The target was a CdiI immunity protein domain-containing protein from Streptomycetaceae, and the sequence used may represent just one domain of it.

Target sequence: MAVQTVQADTFTALDNCFTRDLAALIGSDPPRSLTPNRFIDLVEEVRDVLADSRLGNFQDASDDLDSAAAYLTDALIEPGAGQPVLLARARTHLRDAIETAS

The site was a mostly helical surface of hydrophobic and charged side chains, and the binder was a 92-residue minibinder.

Starting binder: SEEDKKKVKNLLVKGYFEYVYNFLPYEVRTILENAIEKHGKDVEKIIEEIDEHKDEFSEDDRESIYYGLRKMGELGIDVEEVFKKLIKEIEQ

Co-folded model of the target and the binder:
């Protein structure tokens, strides 16, 4: 288990922690199967909700979530040393989305 | 609506904090866990406890933790409750 990188188990843990709160917010049932990329799916669902808003700051925040989801997706398929950089970029975009939505 | 905006912000901030926690090296997670258990809802005391161990954290990780904690405090989110739920989901 790599000490310095996020592993598939971590993505699964994040997915489990997010699923109920997100599903309740957007009125969707959580997906039935648990996969390493489930957190990415939830980020993309929030992205879609924000992209449909008439508020420009929510639309801009959705762009940050789109970038975060893309980096997370790349991190799942990127073996080795590049993964921590991708996860850090995703973290930055998640934070930027929060600031932009404020 | 403004209520819907607040719900979205709360979800984003909770998710950010959970992501930051799971991004942390295992050894520094214990420092954060102890600080939250000790100080509960008092965000600034949690931050002060973490700051006493700042040499254990990378600057980026520490700043990310502070941002998530302070934003939760600003939104009235119960940090201890979020953390207990997170730990429960990790442990099953």
């Amino acid at each position: 288990m790599a000490v310095q990188t996020v592993q598939a188990d971590t993505f699964t843990a994040l997915d489990n922690c997010f699923t109920r709160d997100l599903a309740a917010l957007i009125g969707s049932d959580p997906p039935r199967s648990l996969t390493p990329n489930r957190f990415i799916d939830l980020v993309e669902e929030v992205r879609d909700v924000l992209a449909d808003s008439r508020l420009g700051n929510f639309q801009d925040a959705s762009d940050d979530l789109d970038s975060a989801a893309a980096y997370l997706t790349d991190a799942l398929i990127e073996p080795g040393a590049g993964q921590p950089v991708l996860l850090a970029r995703a973290r930055t975009h998640l934070r930027d989305a929060i600031e932009t939505a404020s | 609506s403004e209520e819907d905006k607040k719900k979205v912000k709360n979800l984003l901030v909770k998710g950010y904090f959970e992501y930051v926690y799971n991004f942390l090296p295992y050894e520094v997670r214990t420092i954060l866990e102890n600080a939250i258990e000790k100080h509960g809802k008092d965000v600034e005391k949690i931050i002060e406890e973490i700051d006493e161990h700042k040499d254990e954290f990378s600057e980026d990780d520490r700043e990310s933790i502070y941002y998530g904690l302070r934003k939760m405090g600003e939104l009235g989110i119960d940090v201890e409750e979020v953390f207990k739920k997170l730990i429960k989901e990790i442990e099953q």

All structures and binding effects here were computed, and none was measured. Edits always refer to binder residues, and each variant was made from the running best and compared with it.

## Variant 1: Y16W + Y19Q + E27M + S64Q

Binder Y16 and Y19 sat in helix 1, E27 in helix 2 and S64 in helix 4. Their contacts were unknown, because the starting design could not be placed reliably on the target. Our model estimated that these edits diminished binding. The variant's placement was also uncertain, leaving the loss unexplained, and it was dropped.

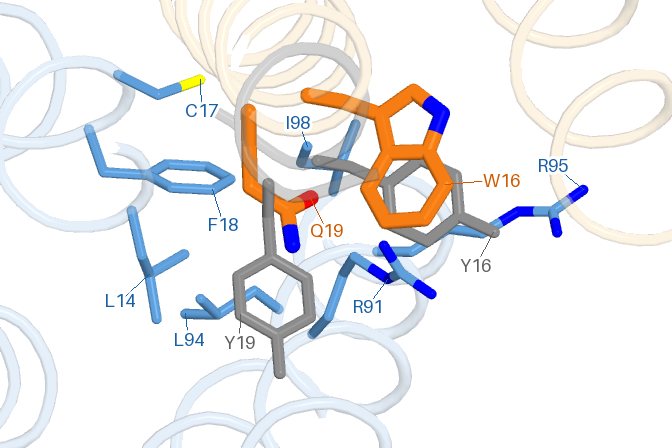
Y19Q and Y16W with target L14, F18, R91, L94 and I98, showing old side chains in gray, new ones in orange and target residues in blue. Here and below, any dashes link polar atoms that lie close in one sampled model; the discussion ignores those that don't recur across predictions.

## Variant 2: Y67F

This edit removed the hydroxyl from a helix 4 tyrosine with no established partners. It was predicted to make the binder less potent and was discarded. No dependable pose emerged to show why.

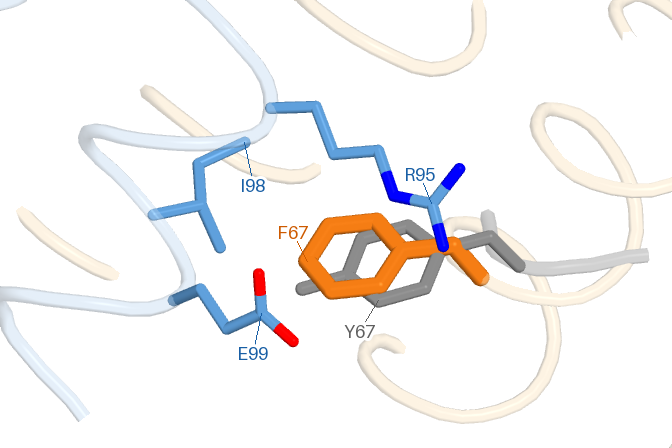
Y67F with target R95, I98 and E99.

## Variant 3: L12F

A helix 1 leucine, its contacts also unknown, became a bulkier phenylalanine. The variant was expected to associate less readily than the running best, so L12 stayed. The complex was too uncertain to suggest a cause.

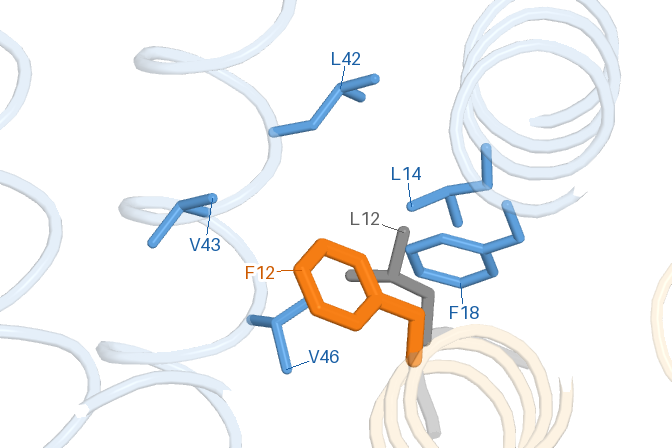
L12F in an overlay of the two binders, with target L14, F18, L42 and V46.

## Variant 4: Y19W + E27K + E63M + E89S

These edits enlarged a ring in helix 1 and replaced glutamates in helices 2, 4 and 5, none with known contacts. The calculation indicated weaker binding, again without a trustworthy pose to interpret. The starting design remained the running best.

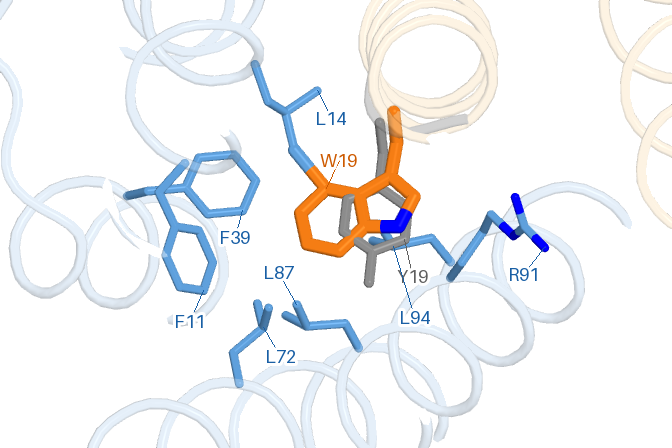
Y19W with target F39, L72, L87, R91 and L94.

## Variant 5: D60E + K85R + E89M

An acid in helix 4 was lengthened, while in helix 5 a lysine became arginine and a glutamate became methionine. The old residues had no assignable partners. Together the edits were predicted to render the binder far more potent, and all were carried forward.

The binder now adopted a well-defined pose. Its E60 formed a salt bridge with target R91, its R85 paired with target D21 and hydrogen-bonded to the backbone of target C17, and its M89 lay against target N16 and C17. Complementary charges on separate helices may have fixed the orientation, though this variant could not single out an edit.

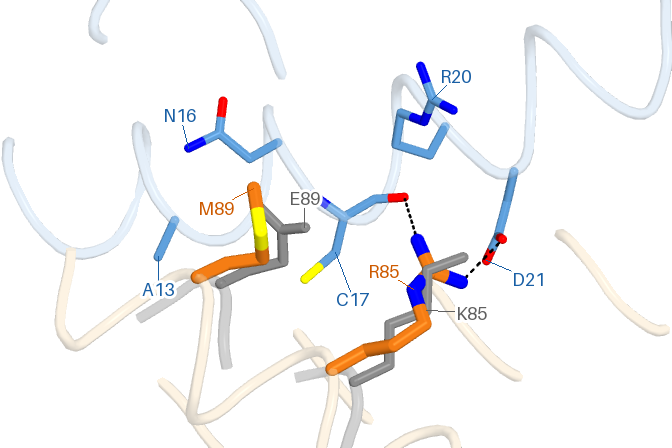
E89M and K85R with target N16, C17, R20 and D21.

## Variant 6: K7R + V8I + L11K

In helix 1, K7 touched target L25, V8 met target L50 and F58, and L11 nestled among target F18, D21, L22 and V46. The variant was modelled as associating far less readily and was dropped. It no longer had a reliable pose. Placing a charge in the largely hydrophobic surroundings of binder L11 was a plausible cause, but was not tested alone.

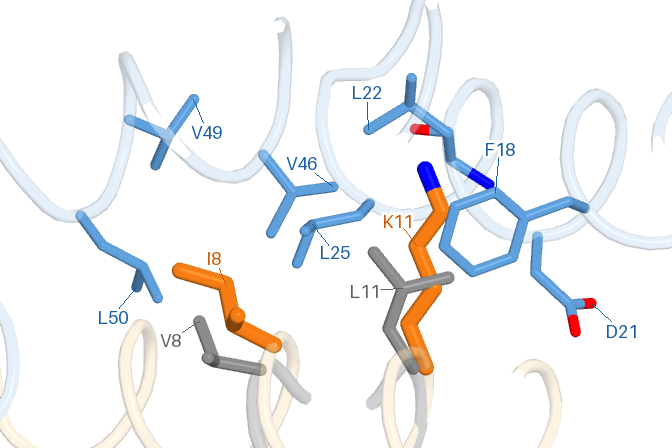
L11K and V8I in an overlay, with target F18, L22, V46 and L50.

## Variant 7: G15Y + F23L + Y67H

Binder G15 grazed target F18, and F23, further along helix 1, rested on target Q7, T10, F11 and L87. Binder Y67 lay across target R95, I98 and E99, hydrogen-bonding to the last. Our model estimated a steep fall in binding, and the edits were discarded. The pose became uncertain, perhaps through crowding at position 15, loss of the larger rings at 23 and 67, or both.

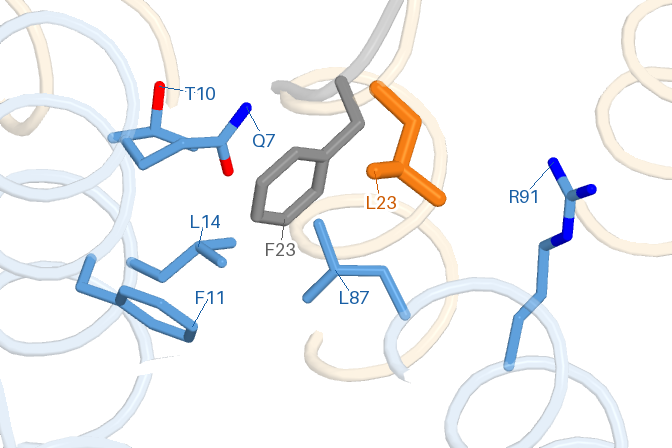
F23L in an overlay, with target Q7, T10, F11 and L87.

## Variant 8: K9L

K9 in helix 1 made only glancing contact with target A101 and S102. K9L was predicted to make the binder more potent and was kept. The leucine settled against both residues, probably because a branched hydrocarbon suited the small target alanine better than a flexible, charged chain did. Nearby, binder K5 traded contact with target L55 for target S102.

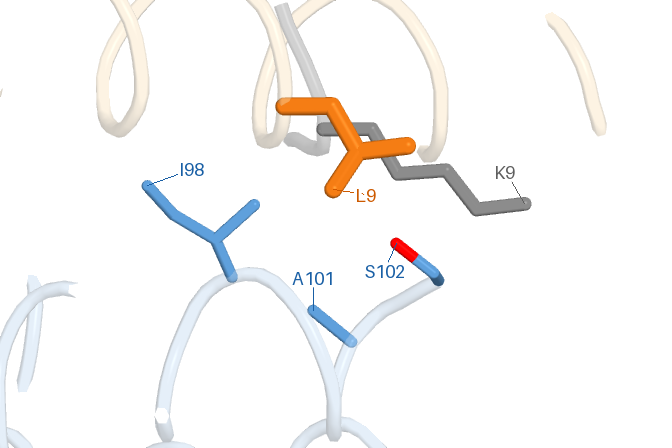
K9L with target I98, A101 and S102.

## Variant 9: Y67F

This edit recurred in a design where Y67 contacted target R95 and I98 and hydrogen-bonded to target E99. The variant was expected to associate less readily than the running best, so tyrosine stayed. Phenylalanine kept the same neighbours but lost the hydrogen bond, a likely reason for the decline. Some helix 1 contacts also disappeared, and a new bond from binder K71 to target S102 apparently did not compensate.

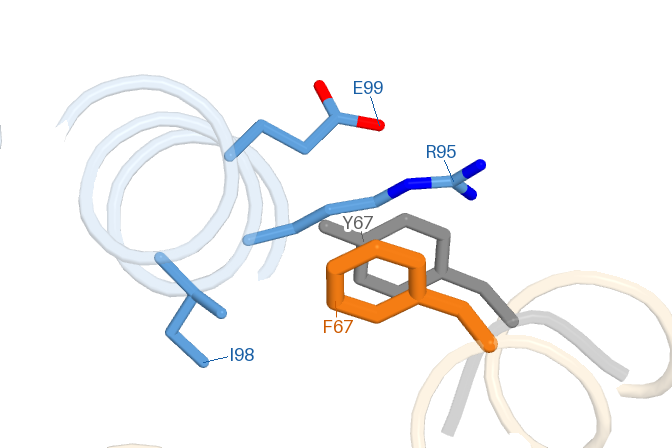
Y67F beside target R95, I98 and E99.

## Variant 10: K7F

Binder K7 leaned on target L25 from helix 1. The computed effect of K7F was weaker binding, and it was dropped. The ring found no stable partner, although binder Y16 and S64 gained hydrogen bonds to target R95. Lysine's flexible hydrocarbon stem may have reached the leucine where a rigid ring could not.

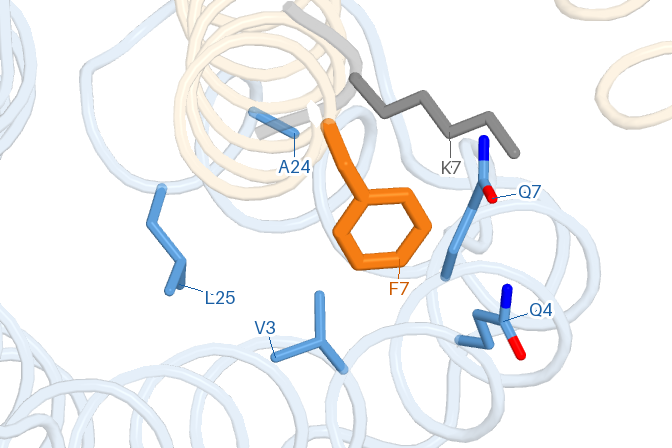
K7F with target Q7, A24 and L25.

## Variant 11: Y67E

An acid replaced the helix 4 tyrosine that spanned target R95, I98 and E99. Y67E was predicted to leave the binder far less potent and was rejected. The glutamate still touched target R95, but lost target I98 and put a negative charge beside target E99. Repulsion probably compounded the loss of the ring and its hydrogen bond.

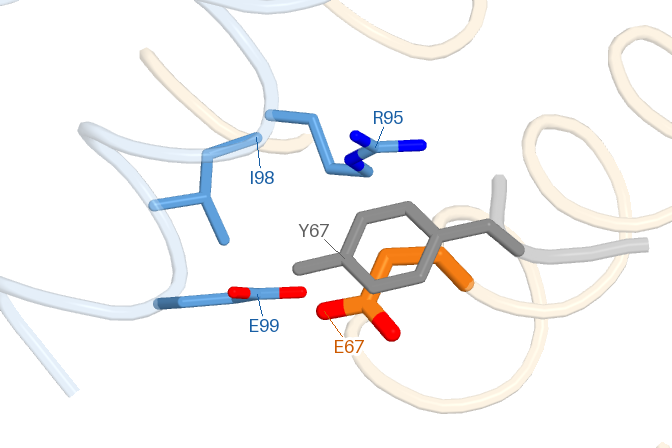
Y67E with target R95, I98 and E99.

## Variant 12: Y19F

Y19 in helix 1 sat among target F39, L72, R91 and L94 and hydrogen-bonded to the backbone of target L87. The variant was modelled as associating about as readily as the running best, which stayed unchanged. Phenylalanine lost that bond and the contact with target F39, but fitted against target L72, L87, R91 and L94. The ring seemed to matter more than the hydroxyl here.

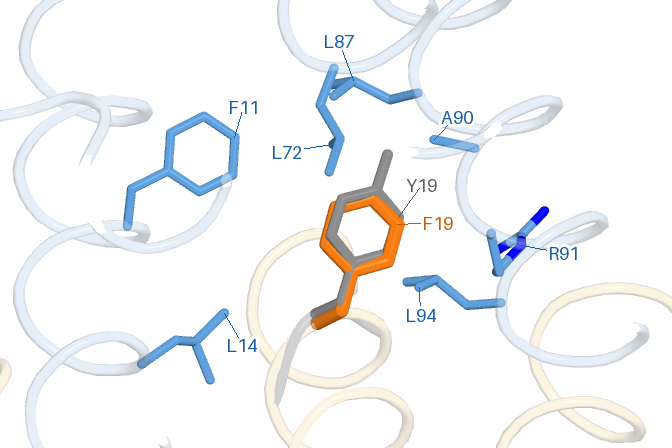
Y19F with target L72, L87, R91 and L94.

## Variant 13: M89E

This edit restored the original helix 5 glutamate where methionine touched target N16 and C17. Our model estimated that it boosted binding, and it was carried forward. Binder E89 contacted target A13, N16 and C17, with a hydrogen bond to target N16 and a salt bridge to target R20. An acid apparently suited this polar patch, which suggested that variant 5 owed its gain to D60E, K85R or both.

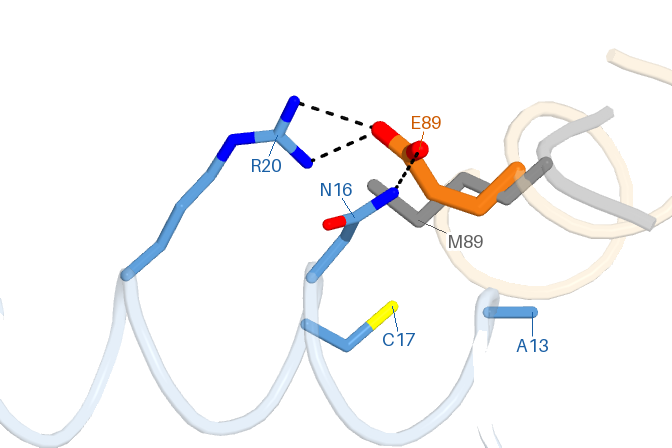
M89E with target A13, N16, C17 and R20.

## Variant 14: K5E + Y19F + F23M + Y67F

Binder K5 touched target F58 and S102, Y19 occupied the pocket around target F39, L72 and L94, and F23 met target T10, F11 and L87. Binder Y67 still bonded to target E99. The combination was predicted to render the binder more potent and became the running best.

The pose shifted. Binder E5 lay against target L50 and F58 and hydrogen-bonded to target S53. Binder F19 stayed in its pocket, M23 touched target L87 and R91, and F67 kept the tyrosine's neighbours without the bond. Binder V8 and L12 both gained contact with target V46. Since Y19F alone had been neutral and Y67F unfavorable, the benefit probably arose from the other edits or from the combination reseating helix 1.

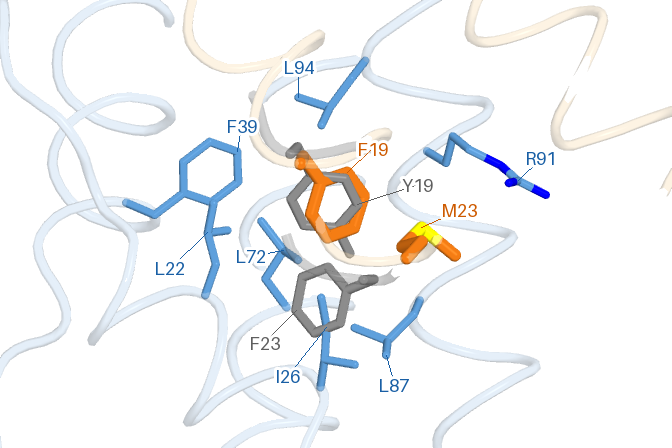
Y19F and F23M with target F39, L72, L87, R91 and L94.

## Variant 15: D4K + E18W + N22H

Along helix 1, D4 brushed target V49, E18 rested on target F18, and N22 had no consistent partner. The variant was expected to associate more readily, and all three edits were kept. Binder K4 made fuller contact with target V49, W18 covered target L14 and F18, and H22 reached target T10. Replacing an acid with a broad ring beside hydrophobic residues may have helped, but that edit was not isolated.

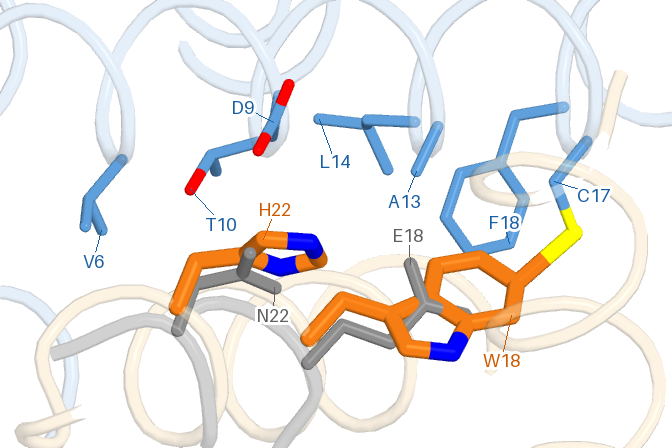
E18W and N22H with target T10, L14 and F18.

## Variant 16: E5A

Near the start of helix 1, E5 contacted target L50, S53 and F58 and hydrogen-bonded to the serine. The calculation indicated that E5A diminished binding, so glutamate stayed. Alanine reached only target F58, and binder E2 and V8 also lost contacts. The longer, polar side chain probably helped seat this end of the helix.

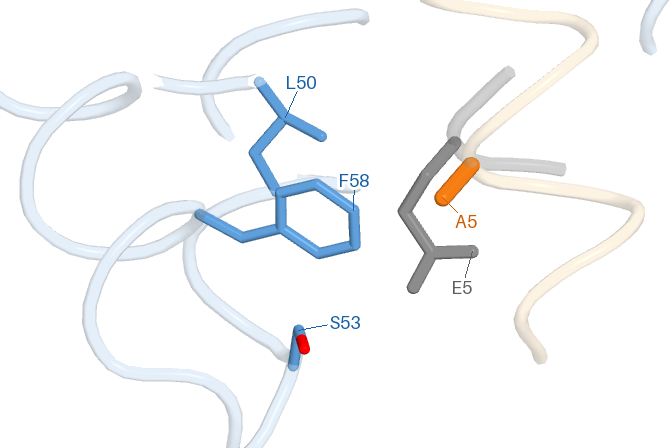
E5A with target L50, S53 and F58.

## Variant 17: H22E

Binder H22 touched target T10 from late in helix 1. H22E left the predicted potency about the same and was not adopted. Glutamate made no lasting contact, suggesting that the histidine's contact contributed little.

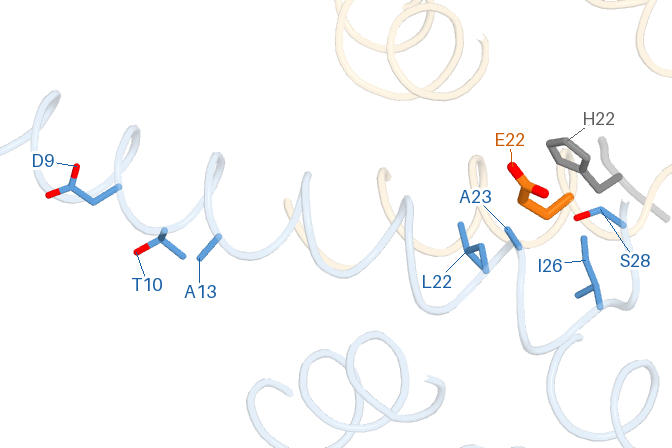
H22E with target D9, T10 and A13.

## Variant 18: G15F + Y16L + F19M + F67K

Binder G15 skimmed target F18 and F39, Y16 lay on target L94, R95 and I98, F19 filled the pocket by target L72, and F67 spanned target R95, I98 and E99. The variant was modelled as associating far less readily and was dropped.

Binder F15 reached target F39, L42, V43 and V46, and M19 kept the pocket, but L16 lost target L94. Binder K67 formed a salt bridge with target E99 while losing target I98 and approaching the positive target R95. Giving up the existing rings may have outweighed the new contacts, though the individual effects could not be separated.

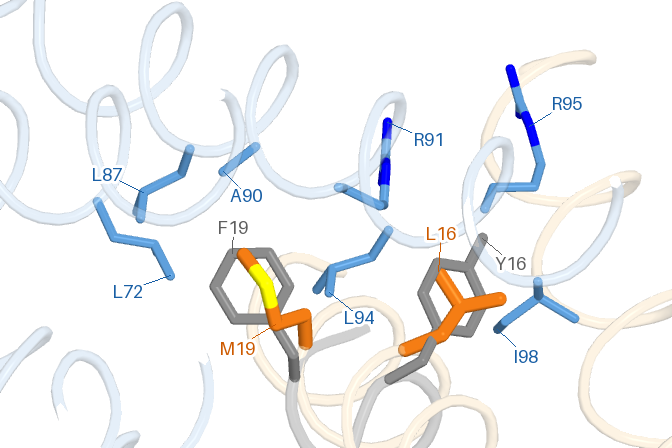
F19M and Y16L with target L72, L87, L94, R95 and I98.

## Variant 19: L9G + L11Q + Y16E + R29F

In helix 1, L9 touched target I98 and A101, L11 met target F18, D21, L22 and L42, and Y16 covered target L94, R95 and I98. R29 in helix 2 touched target V6. Our model estimated a large loss of binding, and the edits were discarded. The binder could no longer be placed with confidence. Stripping hydrophobic side chains from helix 1 was a likely cause, and glycine may also have destabilized the helix.

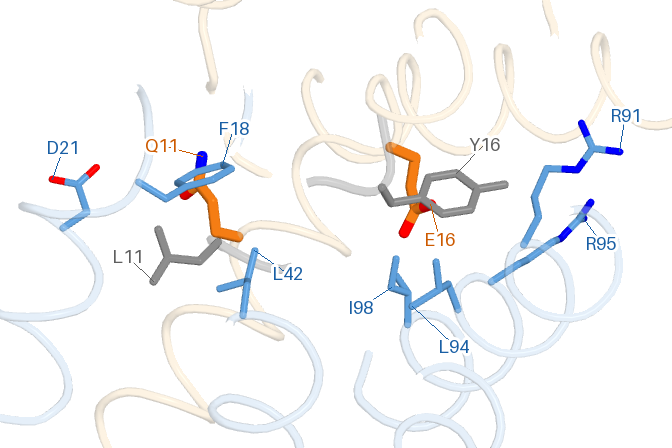
Y16E and L11Q in an overlay, with target F18, L42, L94 and I98.

## The final design and what the target favored

The overall best was variant 15, predicted to bind far better than the start and with a confidently modelled interface. It carried D4K + K5E + K9L + E18W + Y19F + N22H + F23M + D60E + Y67F + K85R.

Final binder: SEEKEKKVLNLLVKGYFWFVYHMLPYEVRTILENAIEKHGKDVEKIIEEIDEHKDEFSEEDRESIYFGLRKMGELGIDVEEVFKRLIKEIEQ

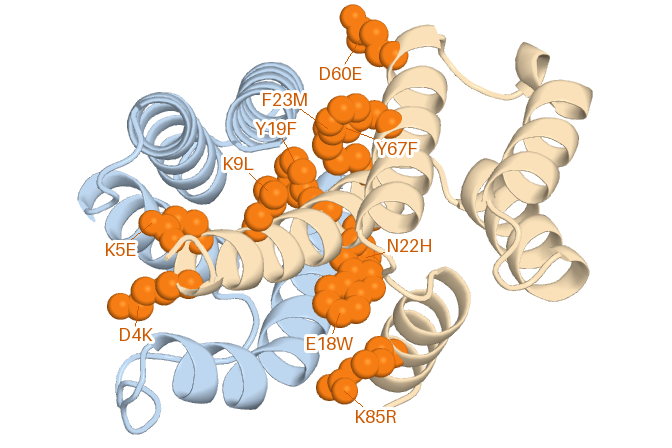
The whole final complex, with the target in pale blue, the binder in pale orange and side chains that differ from the start as orange spheres.

The predictions favored a hydrophobic face on binder helix 1. Aliphatic V8, L9, L11 and L12 covered a surface including target L22, V46, L50, L65 and I98. Aromatic Y16 met target L94 and I98, W18 met target L14 and F18, and either phenylalanine or tyrosine at 19 suited the pocket by target L72. Glutamate at binder position 5, bonding to target S53, was preferred to alanine, while position 22 accepted histidine or glutamate.

In helix 4, the favored design placed acidic E60 and D61 against target R91 and a ring at 67 across target R95, I98 and E99. Tyrosine beat phenylalanine there in direct comparisons, although the final design carried the latter. Helix 5 was less certain: glutamate was preferred to methionine at 89, yet had no steady contact in the final complex, and binder R85 ended up near the like-charged target R20.

The predictions argued against an acid at binder position 67 and phenylalanine at 7. On the weaker evidence of combined edits, they also disfavored charged or polar residues at 11, bulky rings at 15 and loss of the ring at 16.